A binder for the HTH-type transcriptional regulator / antitoxin HigA, from unclassified Porphyromonadaceae, faces a surface of helices and loops where charged and polar groups lie among hydrophobic ones. Water already satisfies the exposed polar groups, so a binder that covers them must repay the hydrogen bonds it displaces while also fitting their shape.

Target sequence, possibly one domain of the protein: MNTVLPKYPTHPGTLIKEELIEMGNTTQKELASSLGITPSYLSEVINGKRAINASLAIGLEEVFGISAEYWLRFQAQYDLDILRISRINKPITKKSDQLFYEKEFTV

Starting design, a 124-residue nanobody (VHH): QVQLQESGGGLVQTGGSLRLSCKASGRTDIIKAMAWSRQAPGKQREFVASILLSTGSTYYSGSVKGRFTVSRDNAKETVYLQMNDLKPEDSAVYYCAASTRGLITSNLENYDYWGRGTQVTVSS

This is the structural model for those sequences.
Amino acid sequence: MNTVLPKYPTHPGTLIKEELIEMGNTTQKELASSLGITPSYLSEVINGKRAINASLAIGLEEVFGISAEYWLRFQAQYDLDILRISRINKPITKKSDQLFYEKEFTV
Amino acid sequence: QVQLQESGGGLVQTGGSLRLSCKASGRTDIIKAMAWSRQAPGKQREFVASILLSTGSTYYSGSVKGRFTVSRDNAKETVYLQMNDLKPEDSAVYYCAASTRGLITSNLENYDYWGRGTQVTVSS
Repeated sequence: MNTVLPKYPTHPGTLIKEELIEMGNTTQKELASSLGITPSYLSEVINGKRAINASLAIGLEEVFGISAEYWLRFQAQYDLDILRISRINKPITKKSDQLFYEKEFTV
Repeated sequence: QVQLQESGGGLVQTGGSLRLSCKASGRTDIIKAMAWSRQAPGKQREFVASILLSTGSTYYSGSVKGRFTVSRDNAKETVYLQMNDLKPEDSAVYYCAASTRGLITSNLENYDYWGRGTQVTVSS
């Protein structure tokens, strides 16, 4: 269990890029084809703009030998870290004069 | 251990067709992808086509795209290469390959198991 909140969480997409580089002569297009996704979809995952889901995690296990569970835990930890950082930077102030702004009604 | 056995090679005229087969045996449970490569005399072995056994997704070299089709029959543990519109430059020994990675790639170093090859000769 991580007891430290990182300042700059690492997206699991960076591990995909590192593994692709380690394999050497395999293109990102070939990896996308093997994963059953488009090259642009894979690029978004690698760049941290799109999450790793279960389907993709199974494909990554088949390609790299890293378990699907590891990929999903990595993604989940990233999501938690980002949210926790967001809450530190934008704490909700609870005062009676502040509470109404979160209450939304129409007309 | 995985063993690969190619068959279906032979002599064919330009414009003709052949279908190659590759039967896998042994520890076939560990194979995730299979591929075809070829080597003409005096040339380096080159990638032809590959297929992912789980999904049937395929990848082709530019020189064969549109003319060759790779397919699989998982129940028979066999992959096929249908070669249409054959040309003299398609003459080569064709090798079957297999990988334990779920990767369809032109990088021949990704393939761990290799067959003994089958000769394809395309006459003018």

Every structure and binding outcome described here is computed rather than measured. Numbering is sequential along each chain and follows no antibody scheme. All edits are in the binder's CDR2 and CDR3 loops, and each variant is made from the best design so far, initially the starting design.

## Variant 1: L52Y+N107T

After L52Y+N107T, the binder is predicted to bind more loosely than the starting design. The edits put an aromatic ring in CDR2 and exchange an amide for a branched, hydroxyl-bearing side chain in CDR3. Neither design is placed reliably on the target, so contacts cannot explain the difference.

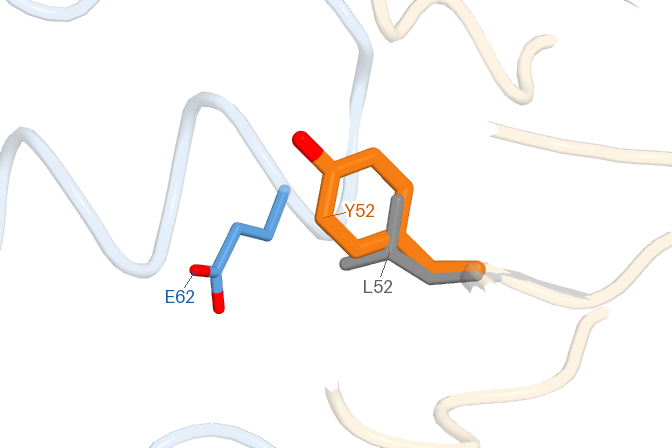
L52Y near target E62, with the old binder superposed on the new pose and, as in all close-ups, the old side chain gray, the new one orange and target residues blue. Here and below, any dashes link polar atoms that lie close in one sampled model; the text goes by what most predictions agree on, which may be fewer bonds.

## Variant 2: R101Y+G102S+L103G

With R101Y+G102S+L103G, predicted binding is diminished. CDR3 loses a positive charge and a leucine, and its flexible glycine moves along by one position. There is still no dependable pose to interpret, and the starting design is retained.

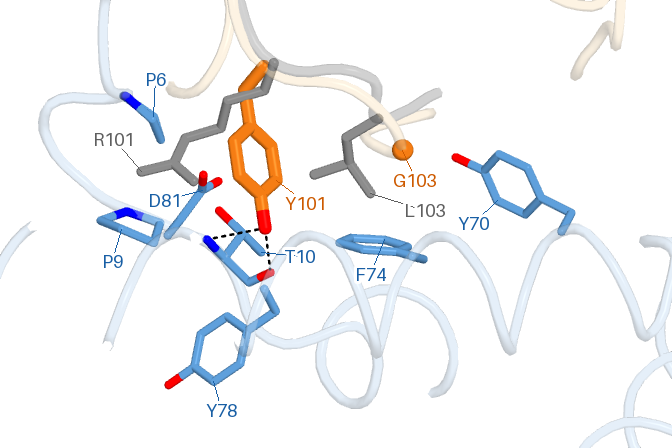
R101Y and L103G with target P6, P9, T10, Y70, F74, Y78 and D81, the old binder superposed on the new pose.

## Variant 3: S54R+T58V+N107T

The computed binding outlook for S54R+T58V+N107T is positive. A defined pose emerges, in which binder R54 lies against target E62 and forms a salt bridge that serine could not make. Binder T107 rests on target N25 and hydrogen-bonds to its backbone, while binder V58 has no consistent contact. The charge pair is a plausible anchor, particularly as N107T did not suffice alongside L52Y, but no edit is isolated. All three are carried forward.

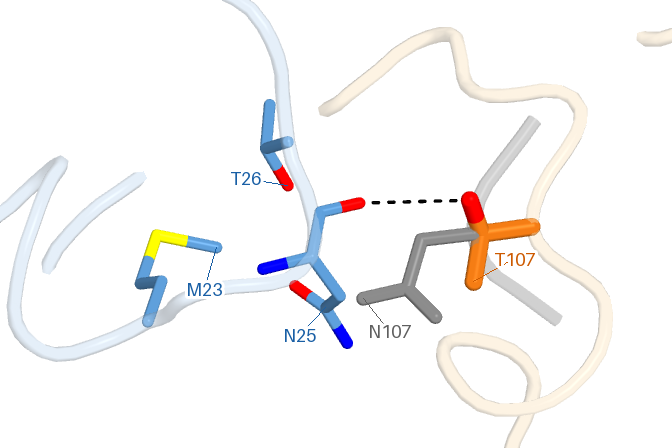
N107T with target M23, N25 and T26.

## Variant 4: T55N+I104V+E109G

There is reason to expect that T55N+I104V+E109G makes binding weaker than in variant 3. Of the three original residues, only I104 engages steadily, through a hydrogen bond from its backbone to target S34. Valine could in principle keep that bond, so the contacts do not explain why the pose becomes uncertain.

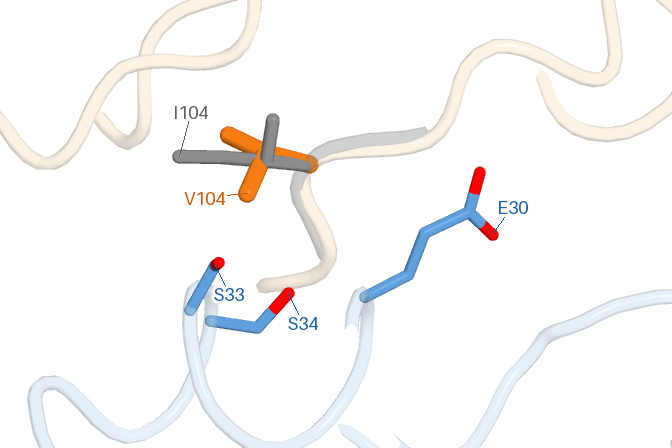
I104V with target E30, S33 and S34.

## Variant 5: R101P+S106M+N110Y

Carrying R101P+S106M+N110Y, the binder is predicted to interact far more weakly than the best design so far. Beforehand, binder R101 lies against target M23 and hydrogen-bonds to the backbone of target V63, the binder's S106 backbone bonds to target E30, and binder N110 bonds to target N25. The variant has no reliable pose. Proline lacks arginine's reach and donors, and the other edits add bulk at polar contacts, so any could contribute.

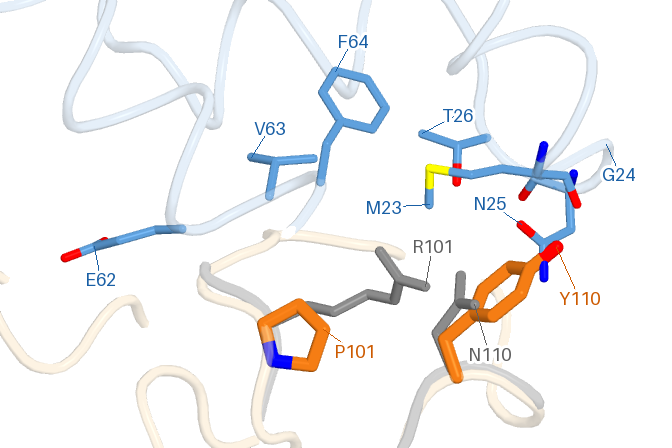
R101P and N110Y superposed on the earlier pose, with target M23, G24, N25, T26, E62, V63 and F64.

## Variant 6: R54H+L103K

After R54H+L103K, the binder is expected to bind much more loosely. Histidine is shorter than arginine and mostly neutral, making it a poor substitute in the salt bridge with target E62. Lysine introduces a charge where binder L103 sits against target T26. Either change might account for the loss of a defined pose.

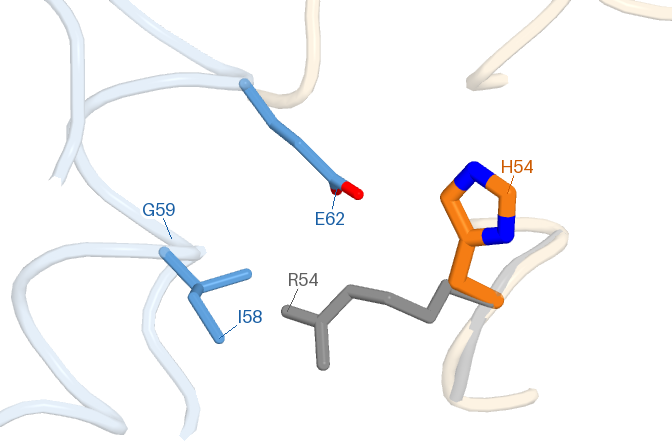
R54H superposed on the earlier pose, with target I58, G59 and E62.

## Variant 7: L103I

With L103I alone, modelled binding is diminished. The leucine contacts target T26, whereas its isomer leaves the binder's placement uncertain. Because size and hydrophobicity hardly change, shape is the likely cause: branching next to the backbone may suit this contact or the loop less well.

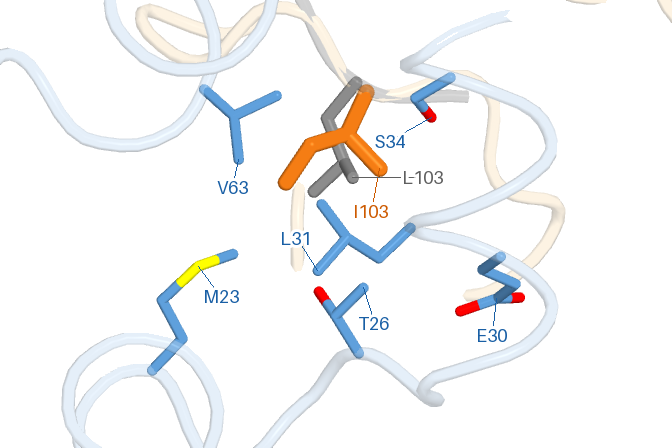
L103I with target M23, T26, E30, L31, S34 and V63.

## Variant 8: R101N+I104V

The predicted binding outlook for R101N+I104V is strongly negative, and no dependable pose remains. Asparagine is probably too short to span target M23 and the target V63 backbone as arginine does. The bond from binder I104 to target S34 uses the main chain, which valine shares, although the two effects are not separated here.

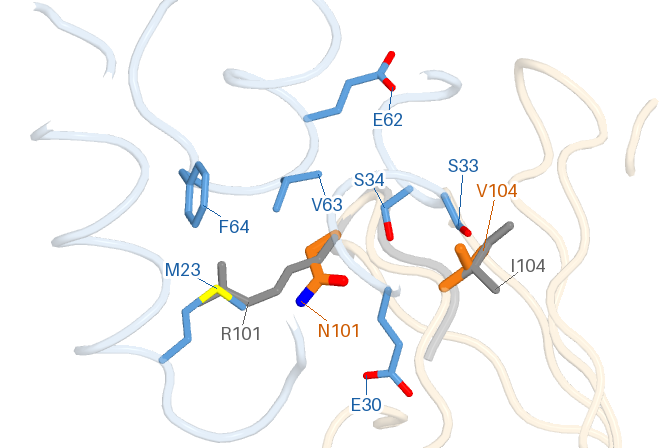
I104V and R101N with target M23, E30, S33, S34, E62, V63 and F64.

## Variant 9: I104P+T107N+D112E

There is reason to expect that I104P+T107N+D112E makes binding much weaker. Proline restricts the backbone and removes its NH at a position that hydrogen-bonds to target S34. T107N withdraws the threonine that fits against target N25, while binder D112 has no regular partner to lose. The first two edits are the likelier reasons that the pose is lost, and variant 3 remains the best design so far.

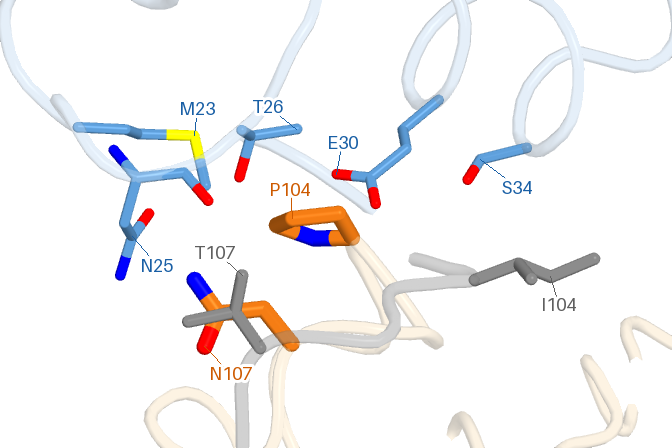
I104P and T107N superposed on the earlier pose, with target M23, N25, T26, E30 and S34.

## Variant 10: L52V+T55N+S99G

Carrying L52V+T55N+S99G, the binder forms a stronger predicted interaction than variant 3. Binder V52 keeps leucine's contact with target S34, binder N55 newly grazes target S34, L35 and G36, and position 99 remains without a steady partner. Elsewhere, binder S57 gains a hydrogen bond to the backbone of target S33, and binder I104 settles against that same residue. A smaller side chain at 52 may let the loops seat more closely. All three edits are kept.

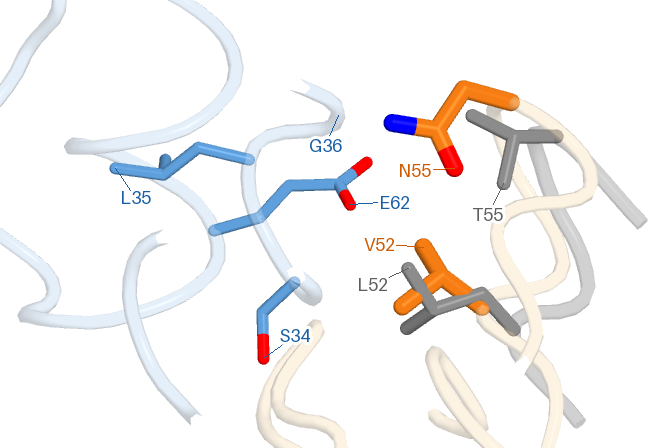
L52V and T55N with target S34, L35, G36 and E62.

## Variant 11: I104V

After I104V, the binder is predicted to bind much more tightly. Both side chains lie against target S33 and S34, with the same backbone hydrogen bond to the latter, so the contacts do not explain the gain. Removing one carbon may ease a tight fit. The edit is carried forward, and its presence in variants 4 and 8 shows that companion edits or a different background can hide a useful change.

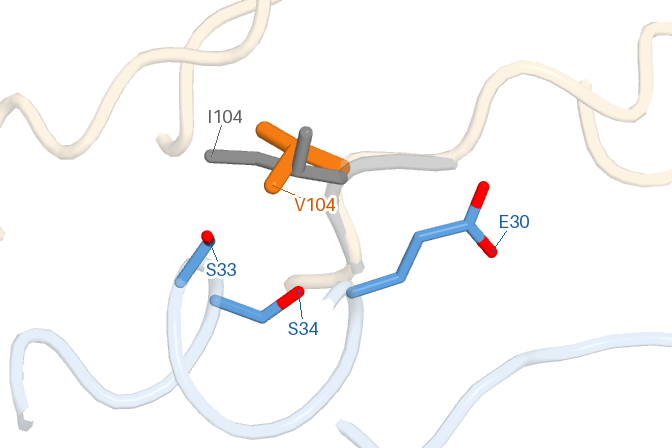
I104V with target E30, S33 and S34.

## Variant 12: Y59F+R101K+S106L

With Y59F+R101K+S106L, computed binding is greatly diminished relative to variant 11, and the pose becomes unreliable. Binder Y59, which touches target E30, loses its hydroxyl, as does binder S106, which bonds to that glutamate through both backbone and side chain. Lysine retains the charge at 101 but may not reproduce arginine's hold on target M23 and V63. Lost hydrogen-bond donors are a plausible common cause.

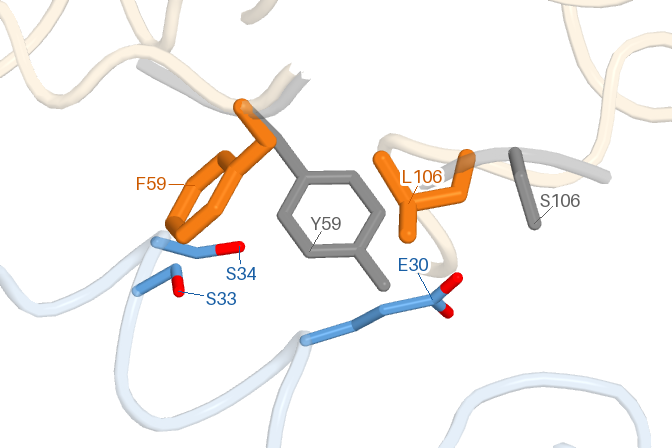
Y59F and S106L superposed on the earlier pose, with target E30, S33 and S34.

## Variant 13: R54N+R101H+L103H

The predicted binding outlook for R54N+R101H+L103H is very negative. Binder R54 lies along target I58 and E62, and neutral asparagine cannot replace its salt bridge to the glutamate. The histidines put polar rings where arginine reaches target M23 and V63 and where leucine meets target T26. With no trustworthy pose, the loss cannot be apportioned.

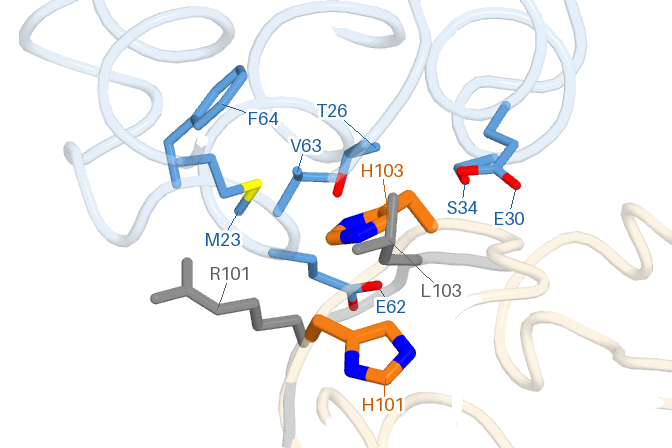
L103H and R101H superposed on the earlier pose, with target M23, T26, E30, S34, E62, V63 and F64.

## Variant 14: S57H+V104Q

There is reason to expect that S57H+V104Q makes binding far weaker. Binder S57 hydrogen-bonds to the target S33 backbone, and binder V104 fits against target S33 and S34. Both replacements are larger, and the binder no longer adopts a clear pose, which suggests little spare room beside this helix.

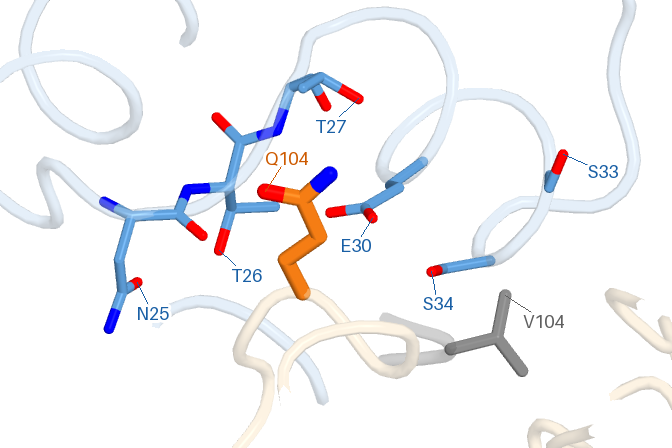
V104Q superposed on the earlier pose, with target N25, T26, T27, E30, S33 and S34.

## Variant 15: S57G+T100R

Carrying S57G+T100R, the binder is expected to interact more strongly than variant 11. Binder G57 gives up serine's hydrogen bond and only brushes target S33, while binder R100, like the threonine before it, has marginal contact with target E62 and no salt bridge. These contacts do not account for the gain, though backbone freedom or longer-range attraction to the glutamate might. Both edits are kept.

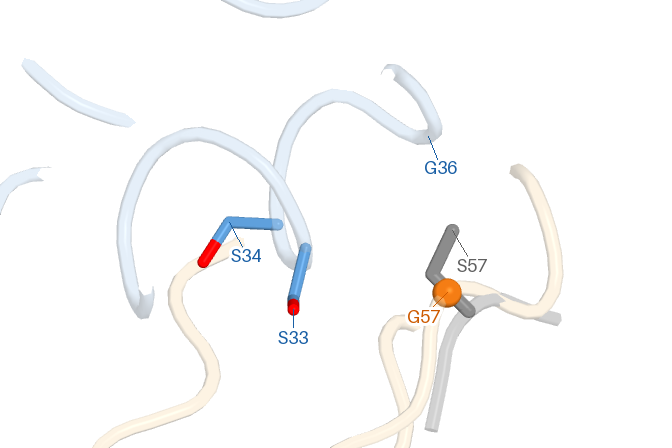
S57G with target S33, S34 and G36.

## Variant 16: G57D+Y59K

After G57D+Y59K, the binder is predicted to bind far more loosely than variant 15, and its placement is uncertain. Aspartate adds bulk and charge beside target S33, and lysine removes the ring that rests on target K29 and E30. Lysine could in principle pair with that glutamate, but the target's neighboring lysine may repel it.

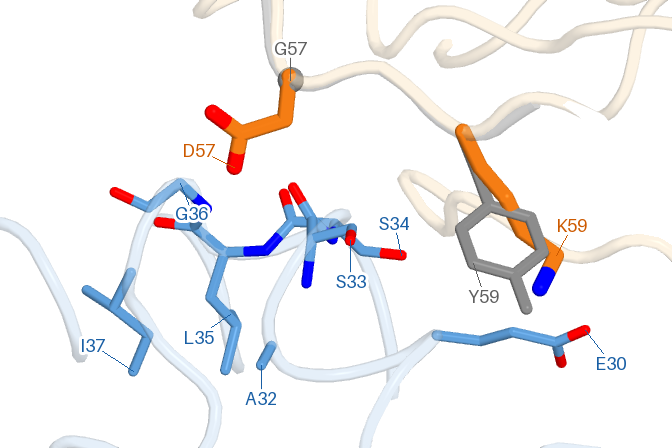
Y59K and G57D superposed on the earlier pose, with target E30, A32, S33, S34, L35, G36 and I37.

## Variant 17: N55E+T105R

With N55E+T105R, predicted binding is sharply diminished. In the best design so far, binder N55 hydrogen-bonds to the target S34 backbone and binder T105 to target E30, whereas the variant has no settled pose. Glutamate lacks asparagine's side-chain donor, and arginine, despite its complementary charge, may be too long for the space that threonine occupies.

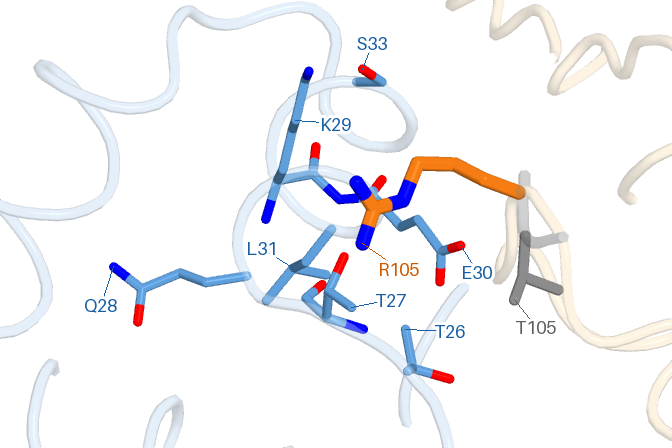
T105R superposed on the earlier pose, with target T26, T27, Q28, K29, E30, L31 and S33.

## Variant 18: V52L+V58Q+T107K

The modelled binding outlook for V52L+V58Q+T107K is strongly negative, although a pose survives. Binder K107 still touches target N25 but loses the bond to its backbone, and binder Q58 loses valine's faint contact with target S33. Binder L52 still meets target S34, whose backbone now bonds to binder R54 instead of N55, and the arginine leaves target I58. This suggests a shift of CDR2, possibly caused by the larger leucine, together with a looser CDR3 contact.

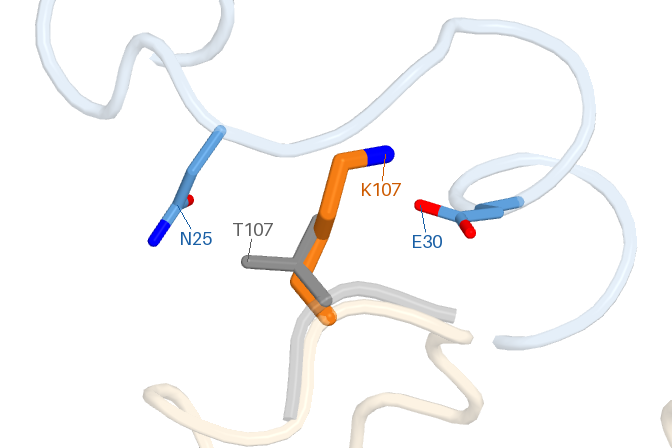
T107K with target N25 and E30.

## Variant 19: G102L+E109Y

There is reason to expect that G102L+E109Y makes binding much weaker. Binder G102 forms a backbone-to-backbone hydrogen bond with target E62, a close approach that leucine could obstruct, and the variant cannot be placed reliably. Binder E109 has no persistent contact, but an indirect effect of tyrosine is not excluded.

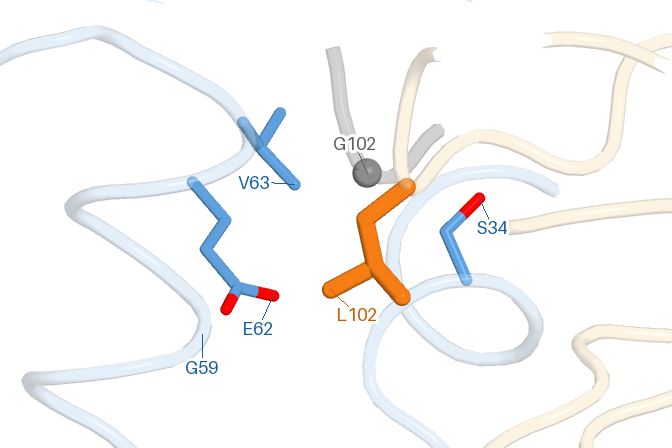
G102L with target S34, G59, E62 and V63.

## The final design and what the target favors

The overall best is variant 15, which carries L52V+S54R+T55N+S57G+T58V+S99G+T100R+I104V+N107T. It has a confidently modelled interface and is predicted to bind far better than the starting design.

Final sequence: QVQLQESGGGLVQTGGSLRLSCKASGRTDIIKAMAWSRQAPGKQREFVASIVLRNGGVYYSGSVKGRFTVSRDNAKETVYLQMNDLKPEDSAVYYCAAGRRGLVTSTLENYDYWGRGTQVTVSS

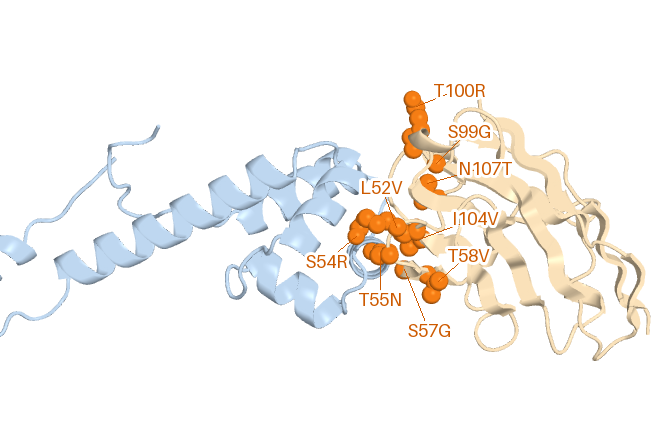
The whole final complex, with the target pale blue, the binder pale orange and side chains that differ from the start as orange spheres.

The predictions favor two binder arginines: R54, which pairs with target E62 and lies on target I58, and R101, which spans target M23 and the target V63 backbone. Next along CDR3, they favor glycine at 102 for a backbone bond to target E62, and leucine over isoleucine at 103 against target T26.

Around target S33 and S34, the preference is for compact binder residues: valine at 52, asparagine at 55, glycine at 57 and especially valine at 104, the only gain traced to a single edit. Small polar side chains supply the remaining hydrogen bonds, from binder T105 and S106 to target E30 and from binder T107 and N110 to target N25, while binder Y59 covers target K29 and E30.

The predictions disfavor replacing either arginine, placing proline in the contacting stretch of CDR3, crowding target S33 and S34, or exchanging small hydrogen-bonding residues for long charged or hydrophobic ones, although these cautions rest mostly on edits made in combination.